# Tuning a nanobody against a bacterial four-helix bundle

The starting design was a nanobody that lay across the helices of its target, a bacterial four-helix bundle protein, making contact through CDR2, CDR3 and part of its framework.

Target sequence: MTYKDLDVWKEARVLVKLVYENLANFPKDEIFALQSQIKRAAVSIPSNIAEGSGRNHRKDSLQFFYIARGSAYELETQLFLSLDLGFINEETLNLLLNQIEIVRKTLSGLINYYKSKLESN

Starting nanobody: QVQLQESGGGLVQAGGSLRLSCTTSGRTSSIKATSWFRQAPGEEREFVGAILSDNDIAYYADSVKGRFTISRDNAKNTFYLQMNSLKTEDTAVYYCAASERYVLGNAGKFQYWGQGTQVTVSS

Folding the sequences together gives this model.
Amino acid sequence: MTYKDLDVWKEARVLVKLVYENLANFPKDEIFALQSQIKRAAVSIPSNIAEGSGRNHRKDSLQFFYIARGSAYELETQLFLSLDLGFINEETLNLLLNQIEIVRKTLSGLINYYKSKLESN
Amino acid sequence: QVQLQESGGGLVQAGGSLRLSCTTSGRTSSIKATSWFRQAPGEEREFVGAILSDNDIAYYADSVKGRFTISRDNAKNTFYLQMNSLKTEDTAVYYCAASERYVLGNAGKFQYWGQGTQVTVSS
Repeated sequence: MTYKDLDVWKEARVLVKLVYENLANFPKDEIFALQSQIKRAAVSIPSNIAEGSGRNHRKDSLQFFYIARGSAYELETQLFLSLDLGFINEETLNLLLNQIEIVRKTLSGLINYYKSKLESN
Repeated sequence: QVQLQESGGGLVQAGGSLRLSCTTSGRTSSIKATSWFRQAPGEEREFVGAILSDNDIAYYADSVKGRFTISRDNAKNTFYLQMNSLKTEDTAVYYCAASERYVLGNAGKFQYWGQGTQVTVSS
């Protein structure tokens, strides 16, 4: 069993694909600004899940999972800012928030699993 | 080359329910998103909801959430739109559509379309 079997990793990959395919209409001036930050935050989520899964100690794993959770909040914030600035519409925001919610819930389950293993020691 | 065929449209009283089916055939392995759209007379096509090939989770327009449910039967190459608590403003031609890209609400990004099925909700 590897990190590739984790539901949270699979759903985070779906989130990245959605972000890349559904934010194409940002102004060109935002390619290296907000759009770049959104894509970076999205990619960070599955990346940190994989990194945490490769660590030898559960405390170390958890720190990467916390970074992934933080990136999910960062992405969510940046999408709301994109709506505020008129770069996306409410329909696009709600579709992306739906996938972020799935990732957040499954990540919480992973974090709780690792915390429970530390407590049983 | 993908073909889509809708069925299940008809006349229903307000408050009623109707289930639409979309059967897909051809080279369906390239499809990343399947979607329902609708078009009332004189209006542009409106996104209703979609499902991705990667998961079983459906995404809905605000106007139909809580009333409509999308599901899929991969063994039959069919996906469904269950419409409950229908209102007269739901009257439209309903289309199923498919895309080789991960897009949900933009009709211009969908390459394959059915012929449409009429849904009429009477008061």

Every structure and binding outcome here came from prediction rather than measurement. Residues are numbered sequentially along each chain, not by an antibody scheme.

Much of the interface was hydrophobic. The nanobody's Leu52 and Leu104 met target Leu18, its Leu104 and Phe47 met target Leu95, and its Ile57 rested on target Ile102. Among the polar contacts, nanobody Asp54 and Arg101 formed salt bridges with target Lys17 and Glu21, respectively, while nanobody Asn55 and Tyr59 hydrogen-bonded to target Glu11 and Gln99.

Each round mutated the best nanobody so far, the working design, and was judged against it.

## Round 1: Asp54Gln/Ile57Tyr

The CDR2 pair Asp54Gln/Ile57Tyr was predicted to be deleterious. Asp54 had touched target Val14 and paired with Lys17, while Ile57 had covered target Ile102. The variant could not be placed reliably. Lost charge or added bulk could have been responsible, and the starting design stayed.

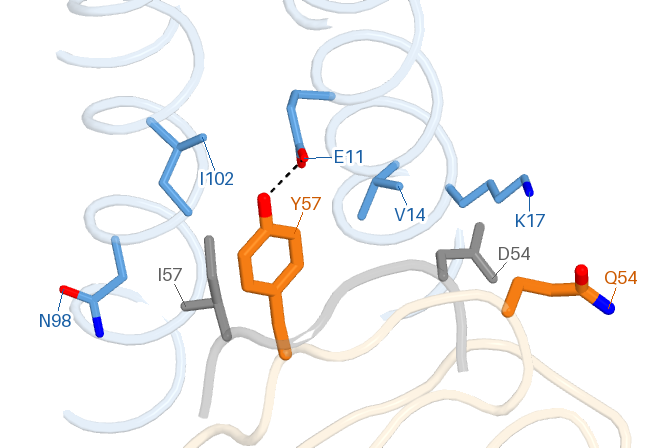
Asp54Gln/Ile57Tyr, with old side chains in gray, new ones in orange, and target Glu11, Val14, Lys17, Asn98 and Ile102 in blue. These views use one predicted model apiece and draw its polar contacts as dashes; a bond that most other predictions lack is treated as absent in the text.

## Round 2: Gly105Ala

Gly105Ala, in CDR3, was predicted to be beneficial and entered the working design. Glycine had only grazed target Glu91 and Leu95, whereas alanine sat against Glu91. Its methyl group may have filled a small gap or steadied the loop. Elsewhere, nanobody Arg101 gained packing against target Glu21. Nanobody Tyr59 lost its contact with target Asn98, and nanobody Tyr102 lost both its packing against target Glu21 and its backbone hydrogen bond to Asn22.

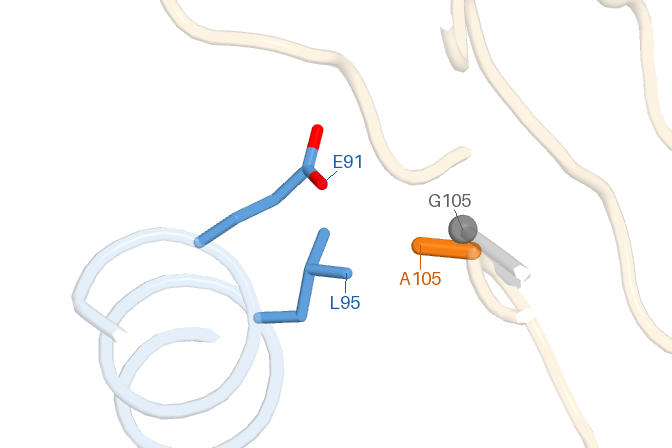
Gly105Ala beside target Glu91 and Leu95.

## Round 3: Tyr59Ile

For Tyr59Ile, the prediction was strongly deleterious. The CDR2 tyrosine had hydrogen-bonded to target Gln99, and with isoleucine no dependable binding mode emerged. A shorter side chain without a hydroxyl cannot make that bond, which may explain the loss.

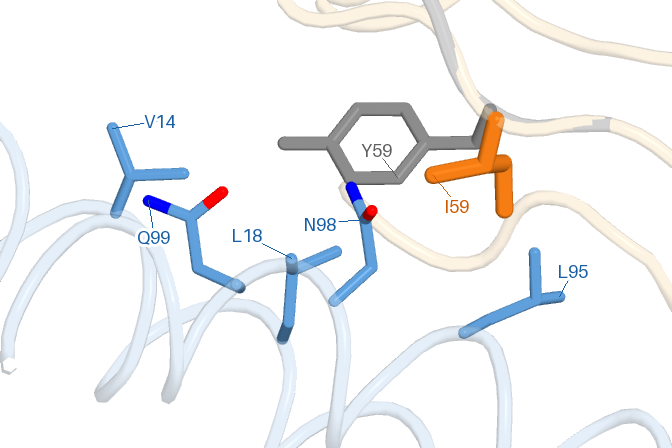
Tyr59Ile laid onto the earlier design's pose, near target Leu95, Asn98 and Gln99.

## Round 4: Arg101Asn

Arg101Asn came out as deleterious in the prediction. The CDR3 arginine had lain against target Glu21 and formed a salt bridge with it, but asparagine scarcely reached it. Length and positive charge probably both helped, and arginine stayed.

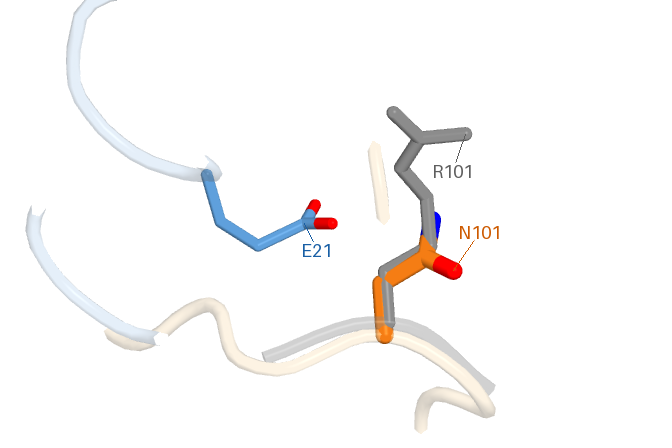
Arg101Asn beside target Glu21.

## Round 5: Leu104Val

Leu104Val was predicted to be highly deleterious. From CDR3, leucine had spanned target Leu18 and Leu95, and the valine variant had no convincing placement. Valine is also hydrophobic but is a carbon shorter and branches earlier, so this patch seemed to demand reach and shape as well.

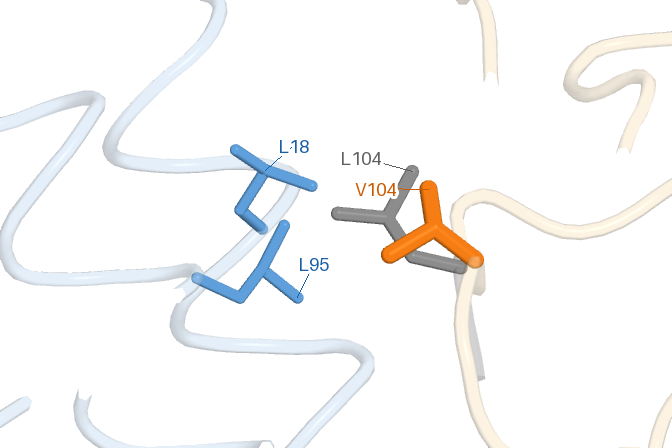
Leu104Val with target Leu18 and Leu95.

## Round 6: Tyr102Arg/Asn106Leu

Together, Tyr102Arg/Asn106Leu had a large deleterious effect on predicted binding. Tyr102 had packed against target Lys17 and hydrogen-bonded to it, while Asn106 had only brushed target Asn25. The new complex was too uncertain to interpret. Arginine may have been repelled by the lysine, though the two mutations were not separated.

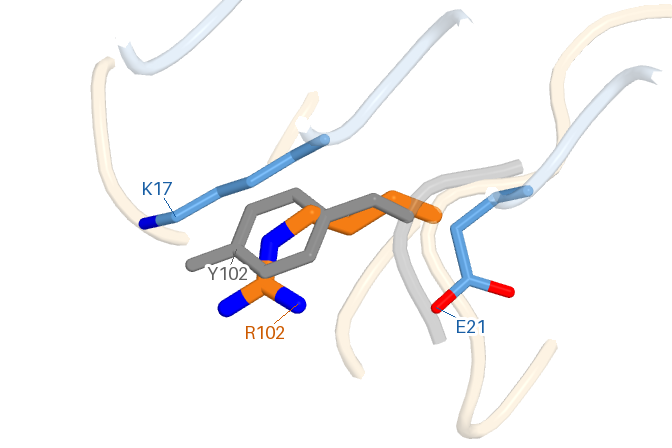
Tyr102Arg near target Lys17 and Glu21.

## Round 7: Tyr102Asp

The single mutation Tyr102Asp was also predicted to be strongly deleterious. An acid might have been expected to suit target Lys17, the tyrosine's partner, yet no reliable complex resulted. Perhaps aspartate offered too little nonpolar surface, or came too near the target's negatively charged Glu21.

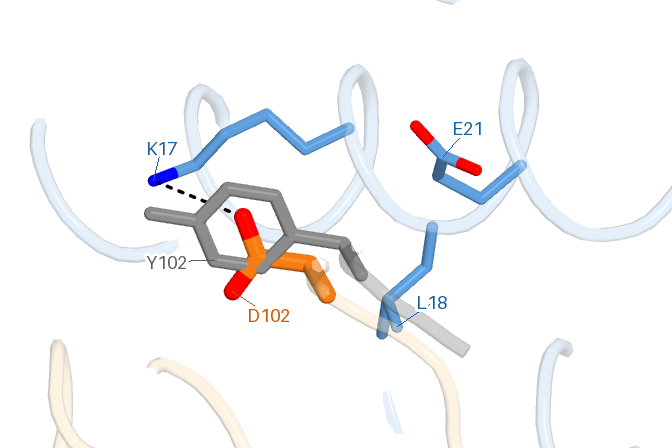
Tyr102Asp with target Lys17, Leu18 and Glu21.

## Round 8: Asp54Trp/Arg101His

With Asp54Trp/Arg101His, the predicted effect was severely deleterious. The original residues had made the salt bridges to target Lys17 and Glu21, and the variant's position was left unresolved. Removing both charged partners was a plausible cause, as was tryptophan's bulk. The working design still carried only Gly105Ala.

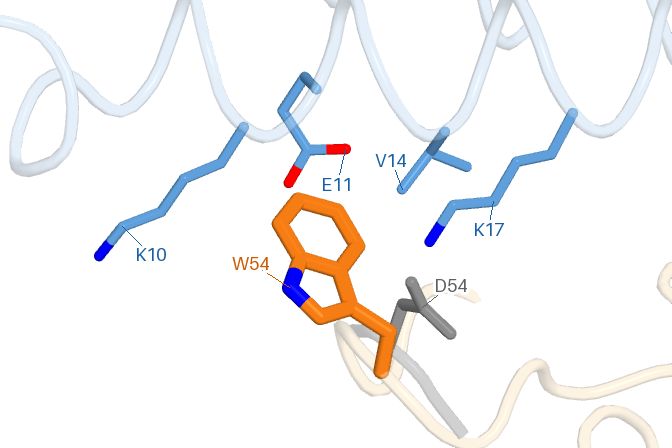
Asp54Trp laid onto the earlier design's pose, near target Lys10, Glu11, Val14 and Lys17.

## Round 9: Asp54Glu

Asp54Glu was predicted to be beneficial and was carried forward. Like aspartate, glutamate rested on target Val14 and formed a salt bridge with Lys17. Nanobody Tyr59 also regained its contact with target Asn98. The extra methylene may have let CDR2 settle more comfortably while preserving the charge pair.

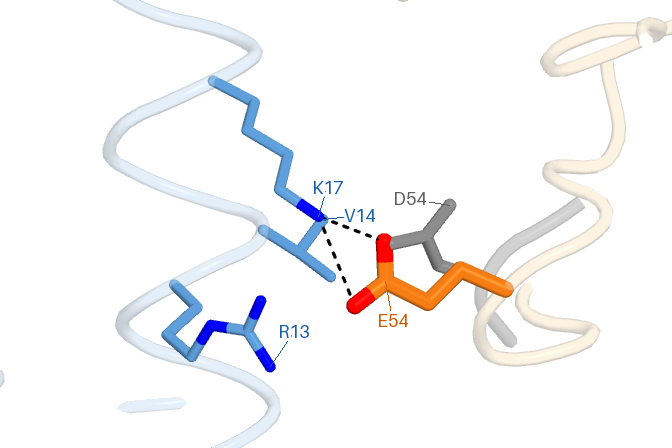
Asp54Glu beside target Arg13, Val14 and Lys17.

## Round 10: Glu54Trp/Tyr59Val

The prediction for Glu54Trp/Tyr59Val was strongly deleterious. Glu54 had engaged target Val14 and Lys17, and Tyr59 had lain along target Asn98 and Gln99, hydrogen-bonding to the latter. No trustworthy arrangement was found for the variant. Either mutation could have done the damage, since each removed a polar anchor.

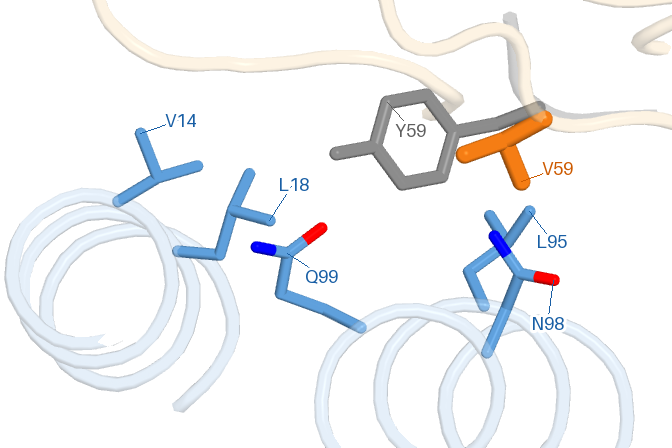
Tyr59Val laid onto the earlier design's pose, with target Leu95, Asn98 and Gln99.

## Round 11: Tyr59Asp

On its own, Tyr59Asp was predicted to be highly deleterious. Where tyrosine had met target Asn98 and Gln99, aspartate gave no well-defined interface. Both a nonpolar and a charged replacement had now fared badly, suggesting that the site favored the long ring and its terminal hydroxyl.

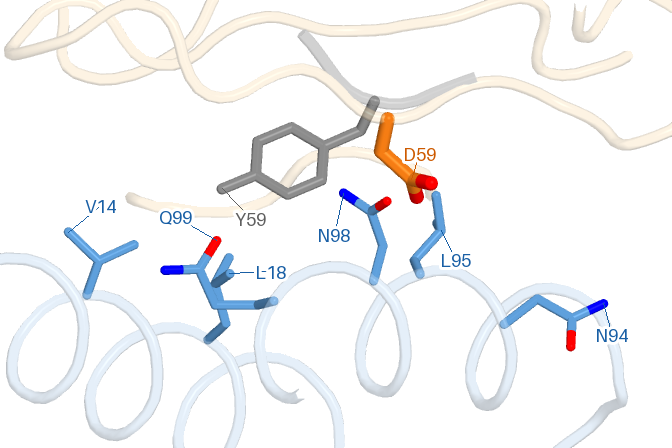
Tyr59Asp laid onto the earlier design's pose, near target Asn94, Leu95, Asn98 and Gln99.

## Round 12: Val103Asn

Val103Asn was predicted to be neutral and was not adopted. The CDR3 valine had leaned on target Glu21, while asparagine only skimmed Glu21 and Asn22. That packing apparently contributed little.

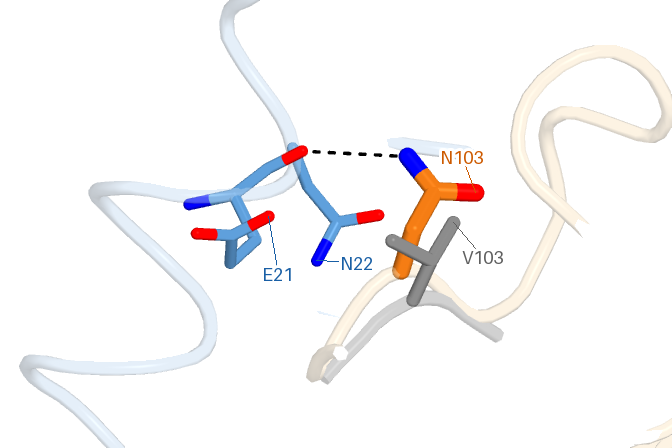
Val103Asn beside target Glu21 and Asn22.

## Round 13: Arg101Gln

Arg101Gln had a deleterious predicted effect. Glutamine hydrogen-bonded to target Glu21, but arginine's packing and salt bridge were gone. Together with the asparagine result, this suggested that an uncharged amide could not replace a long, positive side chain here, even when it reached the same partner.

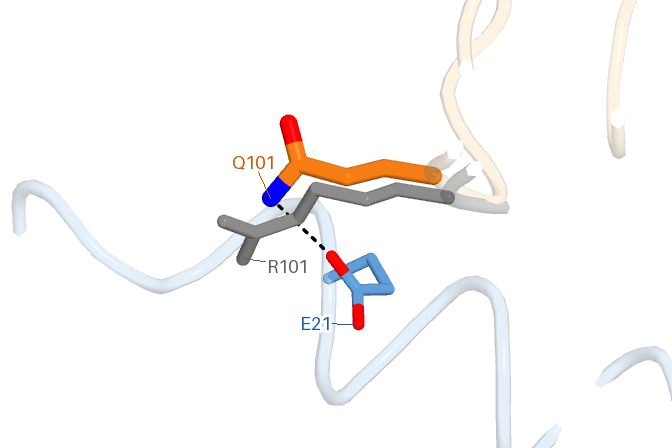
Arg101Gln with target Glu21.

## Round 14: Asn55Tyr/Tyr59Ile

The combination Asn55Tyr/Tyr59Ile was predicted to be severely deleterious. Asn55 had touched and hydrogen-bonded to target Glu11, as Tyr59 had with target Gln99, and the variant could not be positioned with confidence. Tyr59Ile alone had already been very costly, so this said little about nanobody position 55.

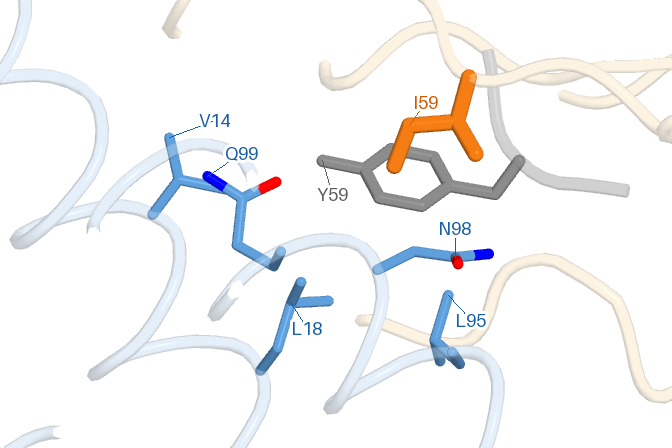
Tyr59Ile among target Val14, Leu18, Leu95, Asn98 and Gln99.

## Round 15: Glu54Asp/Ala105Ser

For Glu54Asp/Ala105Ser, the prediction was roughly neutral. Aspartate kept the salt bridge to target Lys17 but lost the packing against Val14, and serine met target Glu91 as alanine had. Since glutamate had earlier outperformed aspartate, serine may have offset the reversal, though the contacts did not show how. The working design kept Glu54 and Ala105.

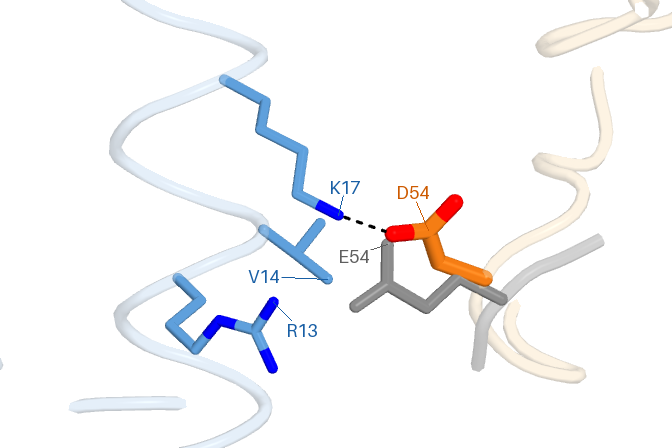
Glu54Asp near target Arg13, Val14 and Lys17.

## Round 16: Leu52Phe

Leu52Phe was predicted to be strongly deleterious. The CDR2 leucine had sat against target Leu18, and phenylalanine yielded no credible binding mode. The larger, rigid ring probably crowded this part of the interface.

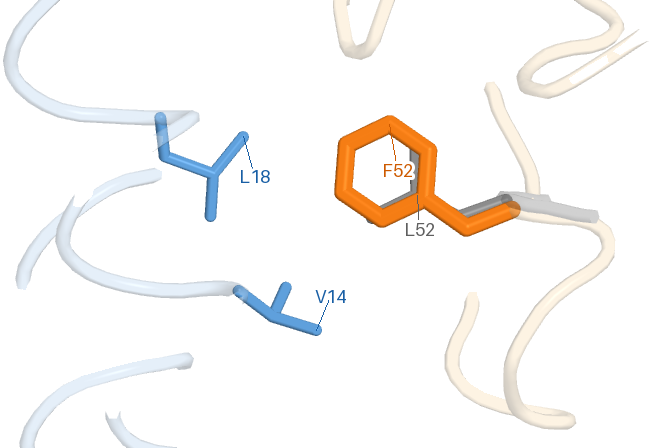
Leu52Phe beside target Val14 and Leu18.

## Round 17: Tyr102Val/Val103Thr

The CDR3 pair Tyr102Val/Val103Thr was predicted to be strongly beneficial and joined the working design. Tyr102 had rested on target Lys17, whereas Val102 reached both Lys17 and Leu18. Thr103 gave up valine's packing against target Glu21 and only grazed Leu18. Nanobody Lys109 gained a salt bridge with target Glu21, while nanobody Leu52 and Ala105 lost their respective contacts with target Leu18 and Glu91.

The loop may have resettled, bringing a compact hydrophobic group onto the leucine patch and another positive charge to the glutamate. Neither mutation was tried alone, so the gain belonged to the pair.

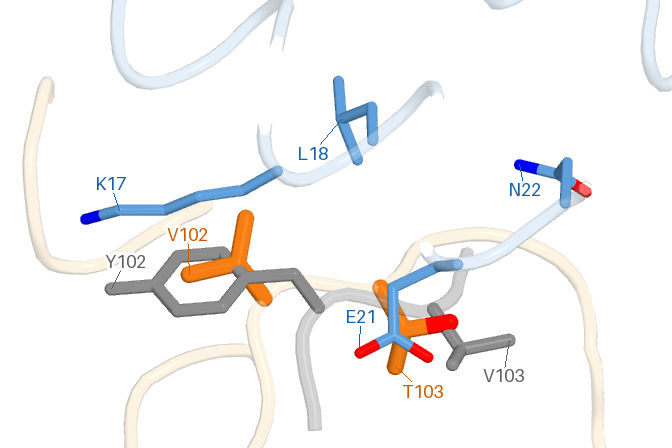
Tyr102Val/Val103Thr with target Lys17, Leu18, Glu21 and Asn22.

## Round 18: Arg101Lys/Leu104Arg

Arg101Lys/Leu104Arg came out as highly deleterious in the prediction. Arg101 had paired with target Glu21, and Leu104 had bridged target Leu18 and Leu95. The variant's placement was uncertain. Lysine preserved the positive charge, so forcing arginine into the hydrophobic patch seemed the likelier cause, although this was not isolated.

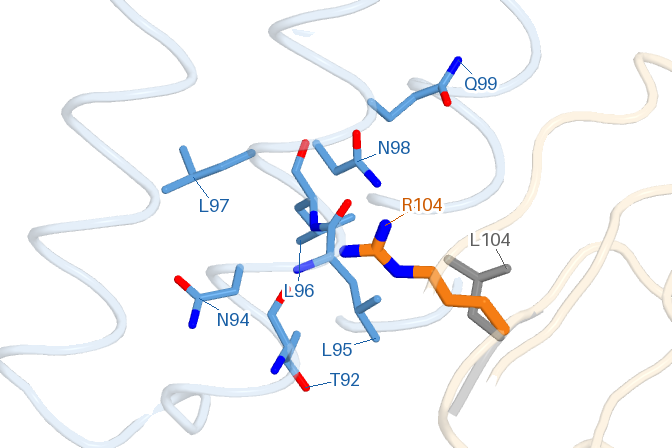
Leu104Arg laid onto the earlier design's pose, near target Asn94, Leu95, Asn98 and Gln99.

## The final design and what the target favored

The best design came from round 17 and carried Asp54Glu/Tyr102Val/Val103Thr/Gly105Ala. Its interface was modelled with confidence, and its predicted binding was far better than that of the starting nanobody.

Final nanobody: QVQLQESGGGLVQAGGSLRLSCTTSGRTSSIKATSWFRQAPGEEREFVGAILSENDIAYYADSVKGRFTISRDNAKNTFYLQMNSLKTEDTAVYYCAASERVTLANAGKFQYWGQGTQVTVSS

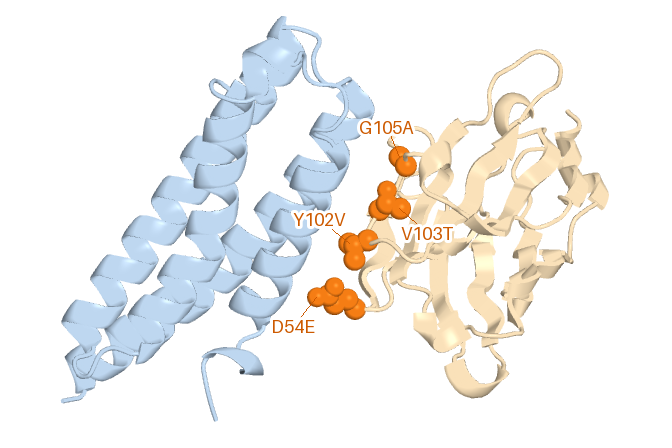
The whole final complex, with the target in pale blue, the nanobody in pale orange, and side chains that differ from the start as orange spheres.

The predictions favored closely fitted hydrophobic side chains over target Leu18 and Leu95, supplied by nanobody Leu104, Val102 and Phe47, with Val102 tested only alongside Thr103. Around that patch they favored complementary charges: an acid at nanobody position 54, preferably glutamate, for target Lys17, and nanobody Arg101, joined by Lys109, for target Glu21. They also favored tyrosine at nanobody position 59 against target Asn98 and Gln99.

Nanobody Asn55, Ile57 and Asp62 completed the interface at target Glu11, Ile102 and Asn94, though their individual importance was not established. The nanobody had more freedom at position 103, and at 105, where alanine beat glycine and serine appeared tolerated.

The changes to avoid in the nanobody, according to the predictions, were shortening Leu104, enlarging Leu52, replacing Tyr59 with a smaller residue, exchanging Arg101 for a neutral amide, and introducing charge at position 102 or, probably, at 104.